# Minibinder substitutions against lactoylglutathione lyase

Target, lactoylglutathione lyase: MIDHLGISVSNVTQAKTFYTSALAPLGYSLIIEFDGTQPGGFIGAGYGVAPKPDFWIAQGKPQLPPVHVAFRATTRAEVAAFHAAALAAGGKDNGGPGLRPHYHPNYYGAFVLDADGNNIEAVCHAPE

Starting binder: SNLISKQSRKLLKFIEGLMSKKEMEEIVRAAAKGKKGEKFLRKANKEHLKRSGAYDVHSEEQKEQMFLAFKTAFEELAAERAAQ

Predicted starting complex, target first:
């Protein structure tokens, strides 16, 4: 189980729009944000299930090559909702909701690229 | 109430979700000591960053930026309490 993860993004404002919408179907919320107006000037955001974030974004140089992150979904409907919300928030389609049987029979996933080319996935392993 | 900025209020509320009431009071007391409390403030900030998952995912520069926000928020809270 991953306890926490962080990525650098080229534009936190744009990334907040994407991740707030994309991760909401998976039960995530924006827990804390820094817009650069606090002392120190930090720009970033923490997502998760309150009160503890487990996914952080921060203003900086994106990872090259871009990273792949898969979020676990409880149902196939959550995977489809993730995909739709991520696209509506400006993500680039990288594989629609569906079975990937060559992984295993119940592997149901969807993939969307964020603005920095990171491959963001939601995956459900449960039978229908 | 005017002594704590909106941004500091959001940060304090977030930290209240990660730290006990006793821990919060200790940090406020350290912030009231000025320079003499700074070592404690740095330890408390590191602890809150570890509990929130922020410590290991950010650069040393970013962590210093986050410390300045933390320090200011608790200094403002300490000042508000002194004015009551």
């Amino acid at each position: 189980m991953i306890d926490h993860l962080g990525i650098s993004v080229s534009n936190v404002t744009q990334a907040k729009t994407f991740y707030t919408s994309a991760l909401a179907p998976l039960g995530y919320s924006l827990i804390i944000e820094f817009d650069g107006t606090q002392p120190g000037g930090f720009i970033g955001a923490g997502y998760g299930v309150a009160p503890k974030p487990d996914f952080w974004i921060a203003q900086g140089k994106p990872q090259l090559p871009p990273v792949h992150v898969a979020f676990r979904a409880t149902t196939r409907a959550e995977v489809a909702a993730f995909h739709a919300a991520a696209l509506a928030a400006g993500g680039k389609d990288n594989g629609g909701p569906g079975l990937r049987p060559h992984y295993h029979p119940n592997y149901y996933g969807a993939f969307v690229l964020d603005a920095d080319g990171n491959n963001i996935e939601a995956v459900c392993h449960a039978p229908e | 109430s005017n002594l704590i900025s909106k941004q500091s209020r959001k940060l304090l509320k977030f930290i209240e979700g990660l730290m006990s009431k006793k821990e919060m009071e200790e940090i406020v007391r350290a912030a009231a000591k000025g320079k003499k409390g700074e070592k404690f403030l740095r330890k408390a900030n590191k602890e809150h960053l570890k509990r929130s998952g922020a410590y290991d995912v950010h650069s040393e520069e970013q962590k210093e930026q986050m410390f300045l926000a933390f320090k200011t928020a608790f200094e403002e809270l300490a000042a508000e309490r002194a004015a009551q």

Binding was never measured; all structures and outcomes here are computed predictions.

## Step 1: A54M+Q65K

With A54M+Q65K in place, the binder was predicted to fall far short of the starting design. Binder loop residue A54 had rested against target W56, and Q65 in helix 4 against target G40 and F42. The variant could not be placed reliably on the target, so its contacts offered no explanation. The starting design remained the parent sequence, the best so far and the basis for the next step.

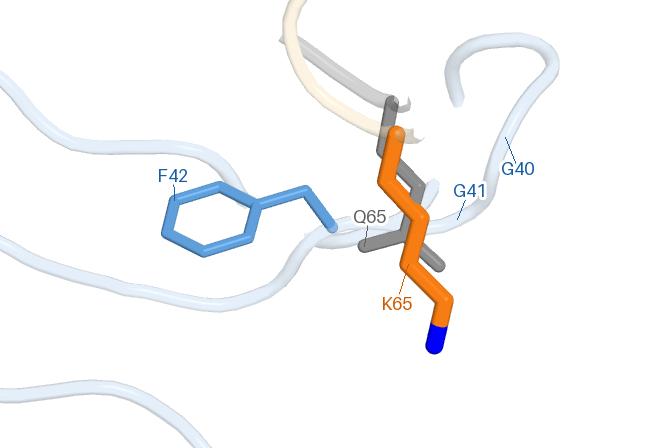
Q65K near target G40, G41 and F42, with the old side chain gray, the new one orange and target residues blue. Only one of the repeated predictions is pictured each time, with dashes for its possible hydrogen bonds; the discussion ignores those that don't recur across predictions.

## Step 2: N45H+E80D

N45H+E80D appeared highly beneficial to predicted binding. Neither binder position 45 in helix 3 nor 80 in helix 4 touched the target consistently, before or after, although binder L18 gained a contact with target K52. An indirect effect on the helices is possible, but neither substitution can be credited individually. Both were carried forward into the parent sequence.

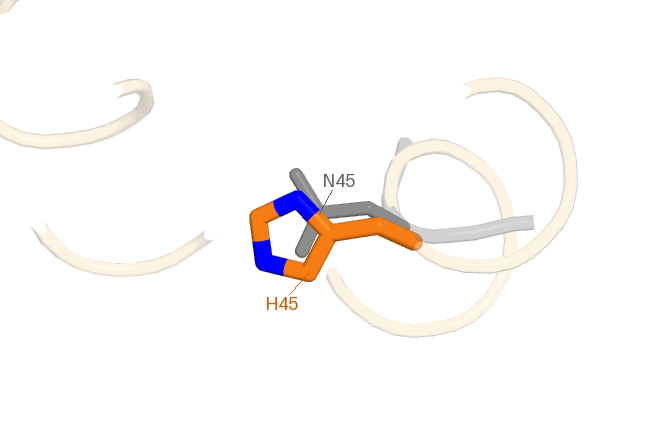
N45H, with no target residue near enough to draw.

## Step 3: F14R+M66V

Modelled with the target, the F14R+M66V variant seemed a much weaker binder than the parent sequence and was dropped. Binder F14 in helix 1 had nestled among target I31, I32, P53 and W56, while M66 in helix 4 met target F34, F42 and W56. No dependable complex emerged. A charge in one hydrophobic patch and a shorter side chain in the other could each have contributed.

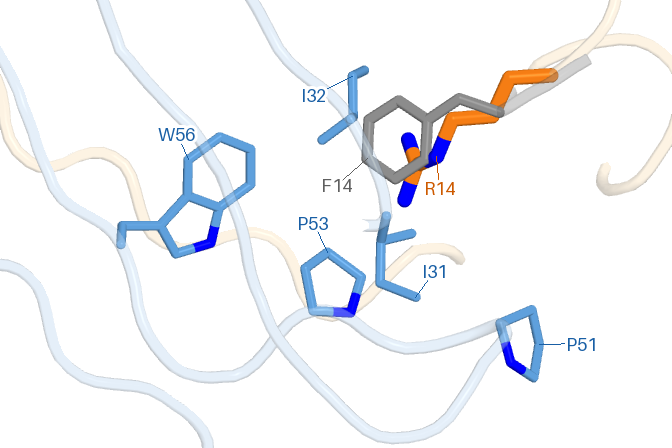
F14R beside target I31, I32, P53 and W56.

## Step 4: L18W+G53Y

Put simply, L18W+G53Y was expected to make the binder stick much less tightly. In helix 1, binder W18 touched target P51 and K52, as leucine had. Binder loop residue G53 had only grazed target H4 and W56; tyrosine leaned on target H4 and K52 and made a backbone hydrogen bond to W56.

Binder S8 gained a hydrogen bond to target Q38, but binder F14, S52 and M66 all lost contact with target W56. The added bulk may have shifted the binder. Neither substitution was kept.

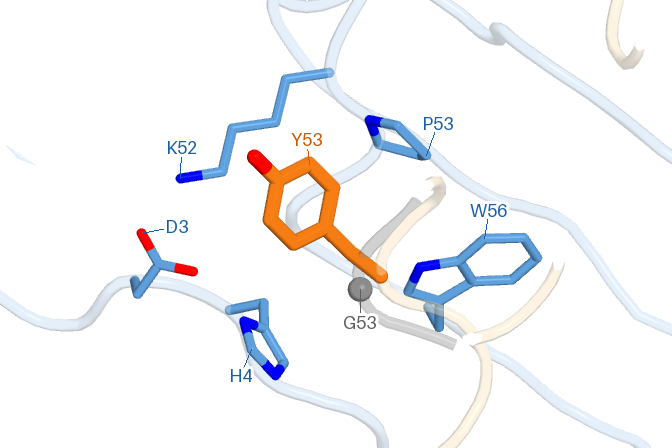
G53Y beside target H4, K52, P53 and W56.

## Step 5: G17W+S52M

Introducing G17W+S52M sharply lowered predicted affinity, and the pair was discarded. Binder G17 in helix 1 had just brushed target P51, and the backbone of S52 in helix 3 had hydrogen-bonded to target W56. The variant's placement was uncertain, leaving crowding at either site only a possibility.

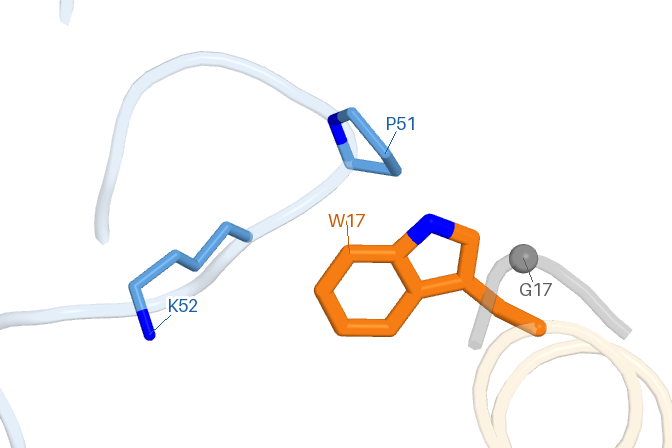
G17W near target P51 and K52.

## Step 6: Q65K

Against the parent sequence, Q65K alone was predicted to give a far poorer binder and was not kept. Lysine lay against target G40 and F42 just as glutamine had, so the contacts did not explain the loss. This uncharged stretch of target loop may suit a neutral amide better than a positive charge.

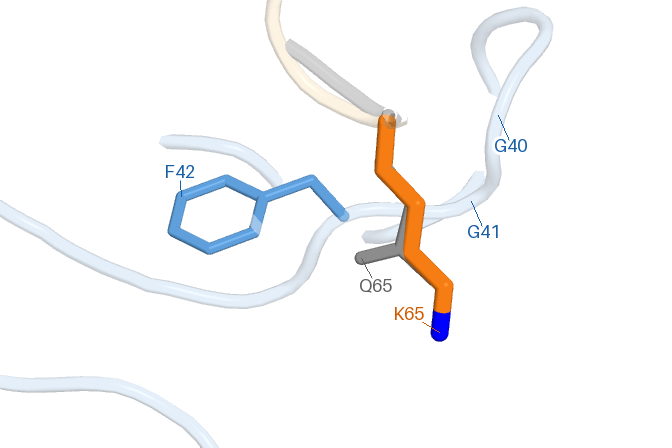
Q65K alongside target G40, G41 and F42.

## Step 7: Q7R

With Q7R in place, the modelled binder greatly underperformed the parent sequence. Binder Q7 in helix 1 had touched target Q38. Arginine kept that contact and added packing and a hydrogen bond with target T37, while binder M66 lost contact with target W56. An exposed hydrogen bond competes with water and may not have repaid the cost of ordering a long side chain. Glutamine stayed.

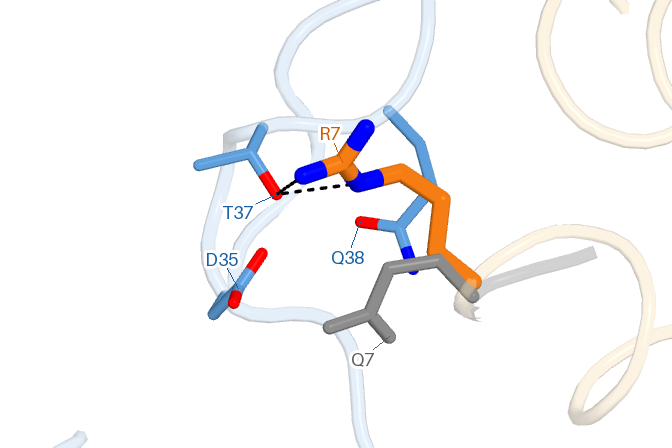
Q7R near target D35, T37 and Q38.

## Step 8: L11G+Q62K

L11G+Q62K appeared severely detrimental to predicted binding and was dropped. Binder L11 in helix 1 had met target F34; Q62 in helix 4 had touched target F42 and hydrogen-bonded to the backbone of target Q59. No bound arrangement was trustworthy. Glycine removes hydrophobic surface and tends to weaken helices, while lysine changes charge and hydrogen bonding, so either could have been responsible.

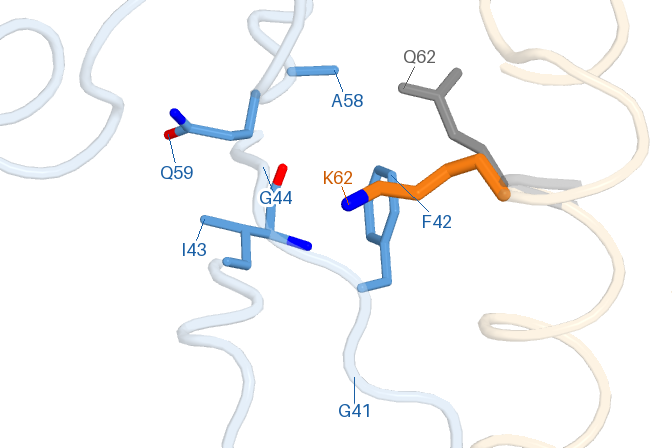
Q62K laid onto the parent sequence's pose, near target F42, A58 and Q59.

## Step 9: Q7S+L18K

The modelled Q7S+L18K variant was seemingly a far weaker binder and was set aside. Binder Q7 had contacted target Q38, and binder L18 target P51 and K52, but the variant had no convincing position on the target. Serine may have been too short, or the new lysine may have repelled target K52.

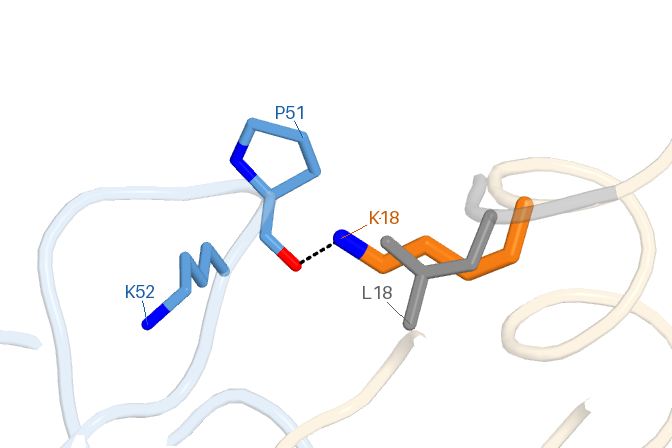
L18K beside target P51 and K52.

## Step 10: F14I

F14I made the binder stick much less tightly in the prediction. Isoleucine still reached the target's strand residues I31 and I32, but no longer its P53 or W56; binder S52 picked up a contact with target P53. Hydrophobicity alone seemed insufficient, perhaps because the site suits the reach and flat face of a ring. Phenylalanine was retained.

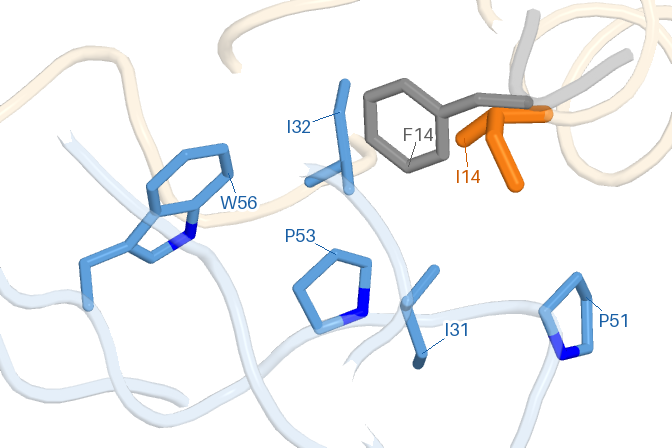
F14I among target I31, I32, P53 and W56.

## Step 11: S52W+Q62V

Introducing S52W+Q62V greatly reduced computed affinity, leaving the parent sequence unchanged. Binder S52 had hydrogen-bonded through its backbone to target W56, and binder Q62 had engaged target F42 and Q59. The new complex was too uncertain to interpret. Tryptophan might not have fitted, and valine cannot form side-chain hydrogen bonds, but neither effect was isolated.

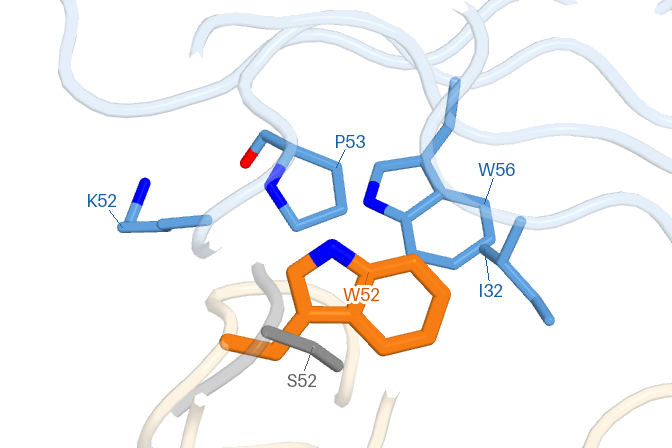
S52W laid onto the parent sequence's pose, near target I32, K52, P53 and W56.

## Step 12: A54M

Against the parent sequence, A54M alone was predicted to leave a much poorer binder. Methionine contacted target W56, as alanine had, while binder V57 gained a contact with target H4 and binder M66 lost its contact with target W56. The longer side chain may have disturbed the fit around the tryptophan. Alanine stayed.

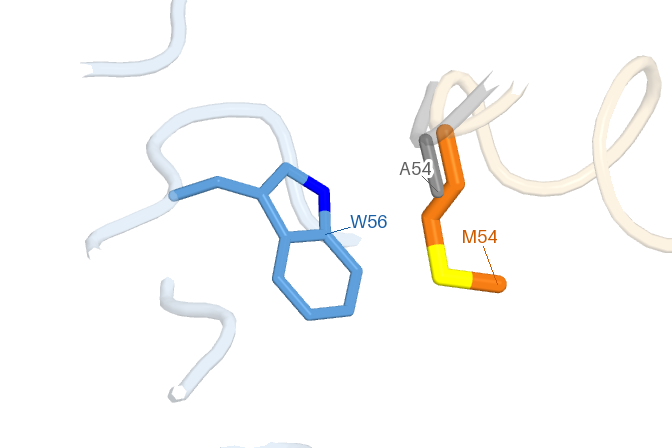
A54M next to target W56.

## Step 13: L11M

With L11M in place, the binder was computed to underperform the parent sequence, and leucine was kept. Both side chains lay against target F34, so the contacts gave no clear reason. Branched leucine may fit the ring better than the more flexible methionine.

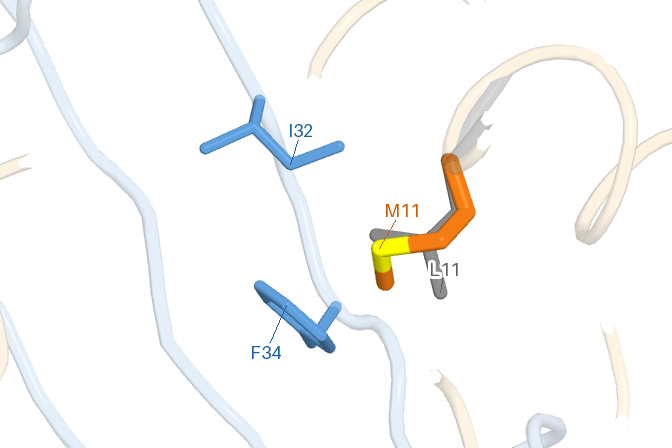
L11M near target I32 and F34.

## Step 14: L11M+G53D

L11M+G53D appeared strongly detrimental to modelled binding and was discarded. Binder L11 had contacted target F34, and binder G53 had skimmed target H4 and W56; the variant could not be positioned with confidence. Because L11M alone cost less, aspartate probably added to the damage, perhaps by bringing negative charge near target D3.

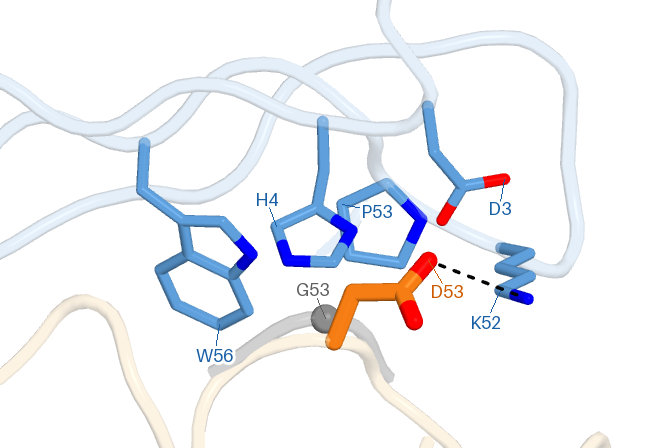
G53D beside target D3, H4, P53 and W56.

## Step 15: G53N

Modelled in complex, the G53N variant seemed a stronger binder than the parent sequence. Where glycine had made only glancing contact, asparagine lay against target H4 and hydrogen-bonded to it and to the backbone of target P53. Its own backbone hydrogen-bonded to target W56. A compact, neutral amide plausibly satisfied these polar groups without aspartate's charge or tyrosine's bulk. G53N joined the parent sequence.

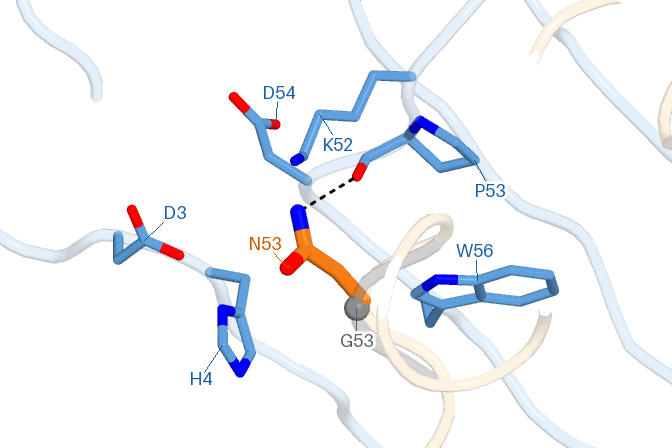
G53N among target H4, P53, D54 and W56.

## Step 16: H48L

Put simply, H48L was predicted to make the binder stick more tightly, and it was kept. Neither histidine nor leucine at this helix 3 position made a lasting target contact. However, binder S52 gained packing against target P53, and binder Q65 a hydrogen bond to the backbone of target G40. Leucine may have acted indirectly by settling the binder's own fold.

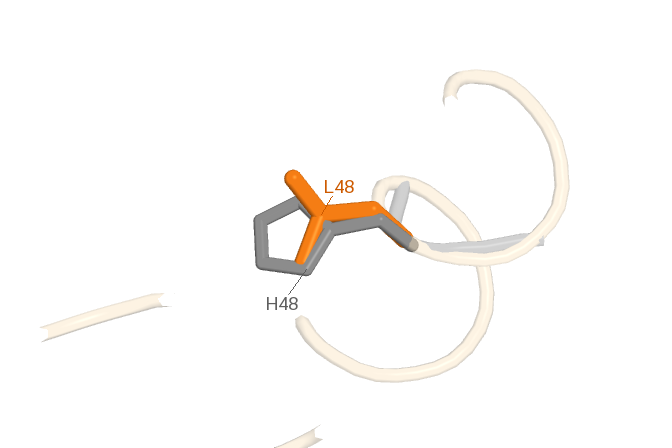
H48L, with no target residue close enough to show.

## Resulting design: N45H+H48L+G53N+E80D

The best design overall carried N45H+H48L+G53N+E80D. It was predicted to bind far better than the starting design, with a confidently modelled interface.

Final binder: SNLISKQSRKLLKFIEGLMSKKEMEEIVRAAAKGKKGEKFLRKAHKELLKRSNAYDVHSEEQKEQMFLAFKTAFEELAADRAAQ

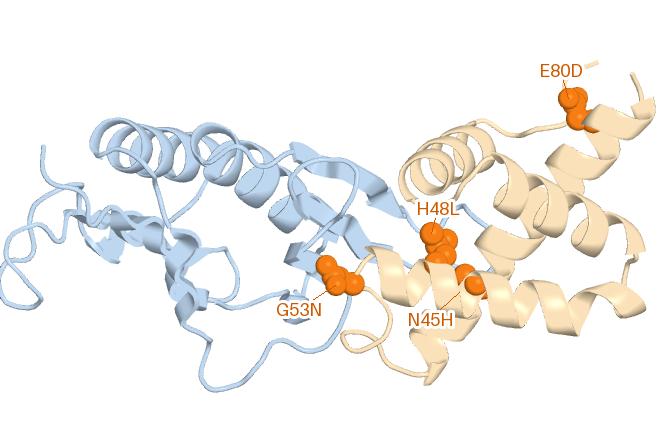
The whole final complex, with the target pale blue, the binder pale orange and the side chains changed from the start as orange spheres.

## What this target wants from a binder

The predictions favored hydrophobic packing: an aromatic ring at binder position 14 against target I31, I32 and P53, and leucine at binder position 11 against target F34. Binder M66 covered target F34 and F42, and binder L18 met target P51 and K52, though neither was changed alone. Binder A54, V57 and H58 surrounded target W56, with small alanine preferred over methionine at 54. Binder F14 and M66 no longer touched that tryptophan in the final design, so those particular contacts seemed dispensable.

Around this patch, the predictions favored neutral amides: binder N53 at target H4 and P53, binder Q65 at target G40 and F42, and binder Q7 at target Q38. Backbone hydrogen bonds from binder S52 to target W56 and from binder A69 to target P39 were present in both the starting and final designs. Positions without direct target contact were also worth varying.

The predictions disfavored positive charge at binder positions 7 and 65, isoleucine at 14, methionine at 11 or 54, and probably negative charge at 53. Bulky residues at binder positions 17, 18, 52 and 53 and replacements of binder Q62 also fared badly, but were tried only in pairs, so the case for avoiding each is less certain.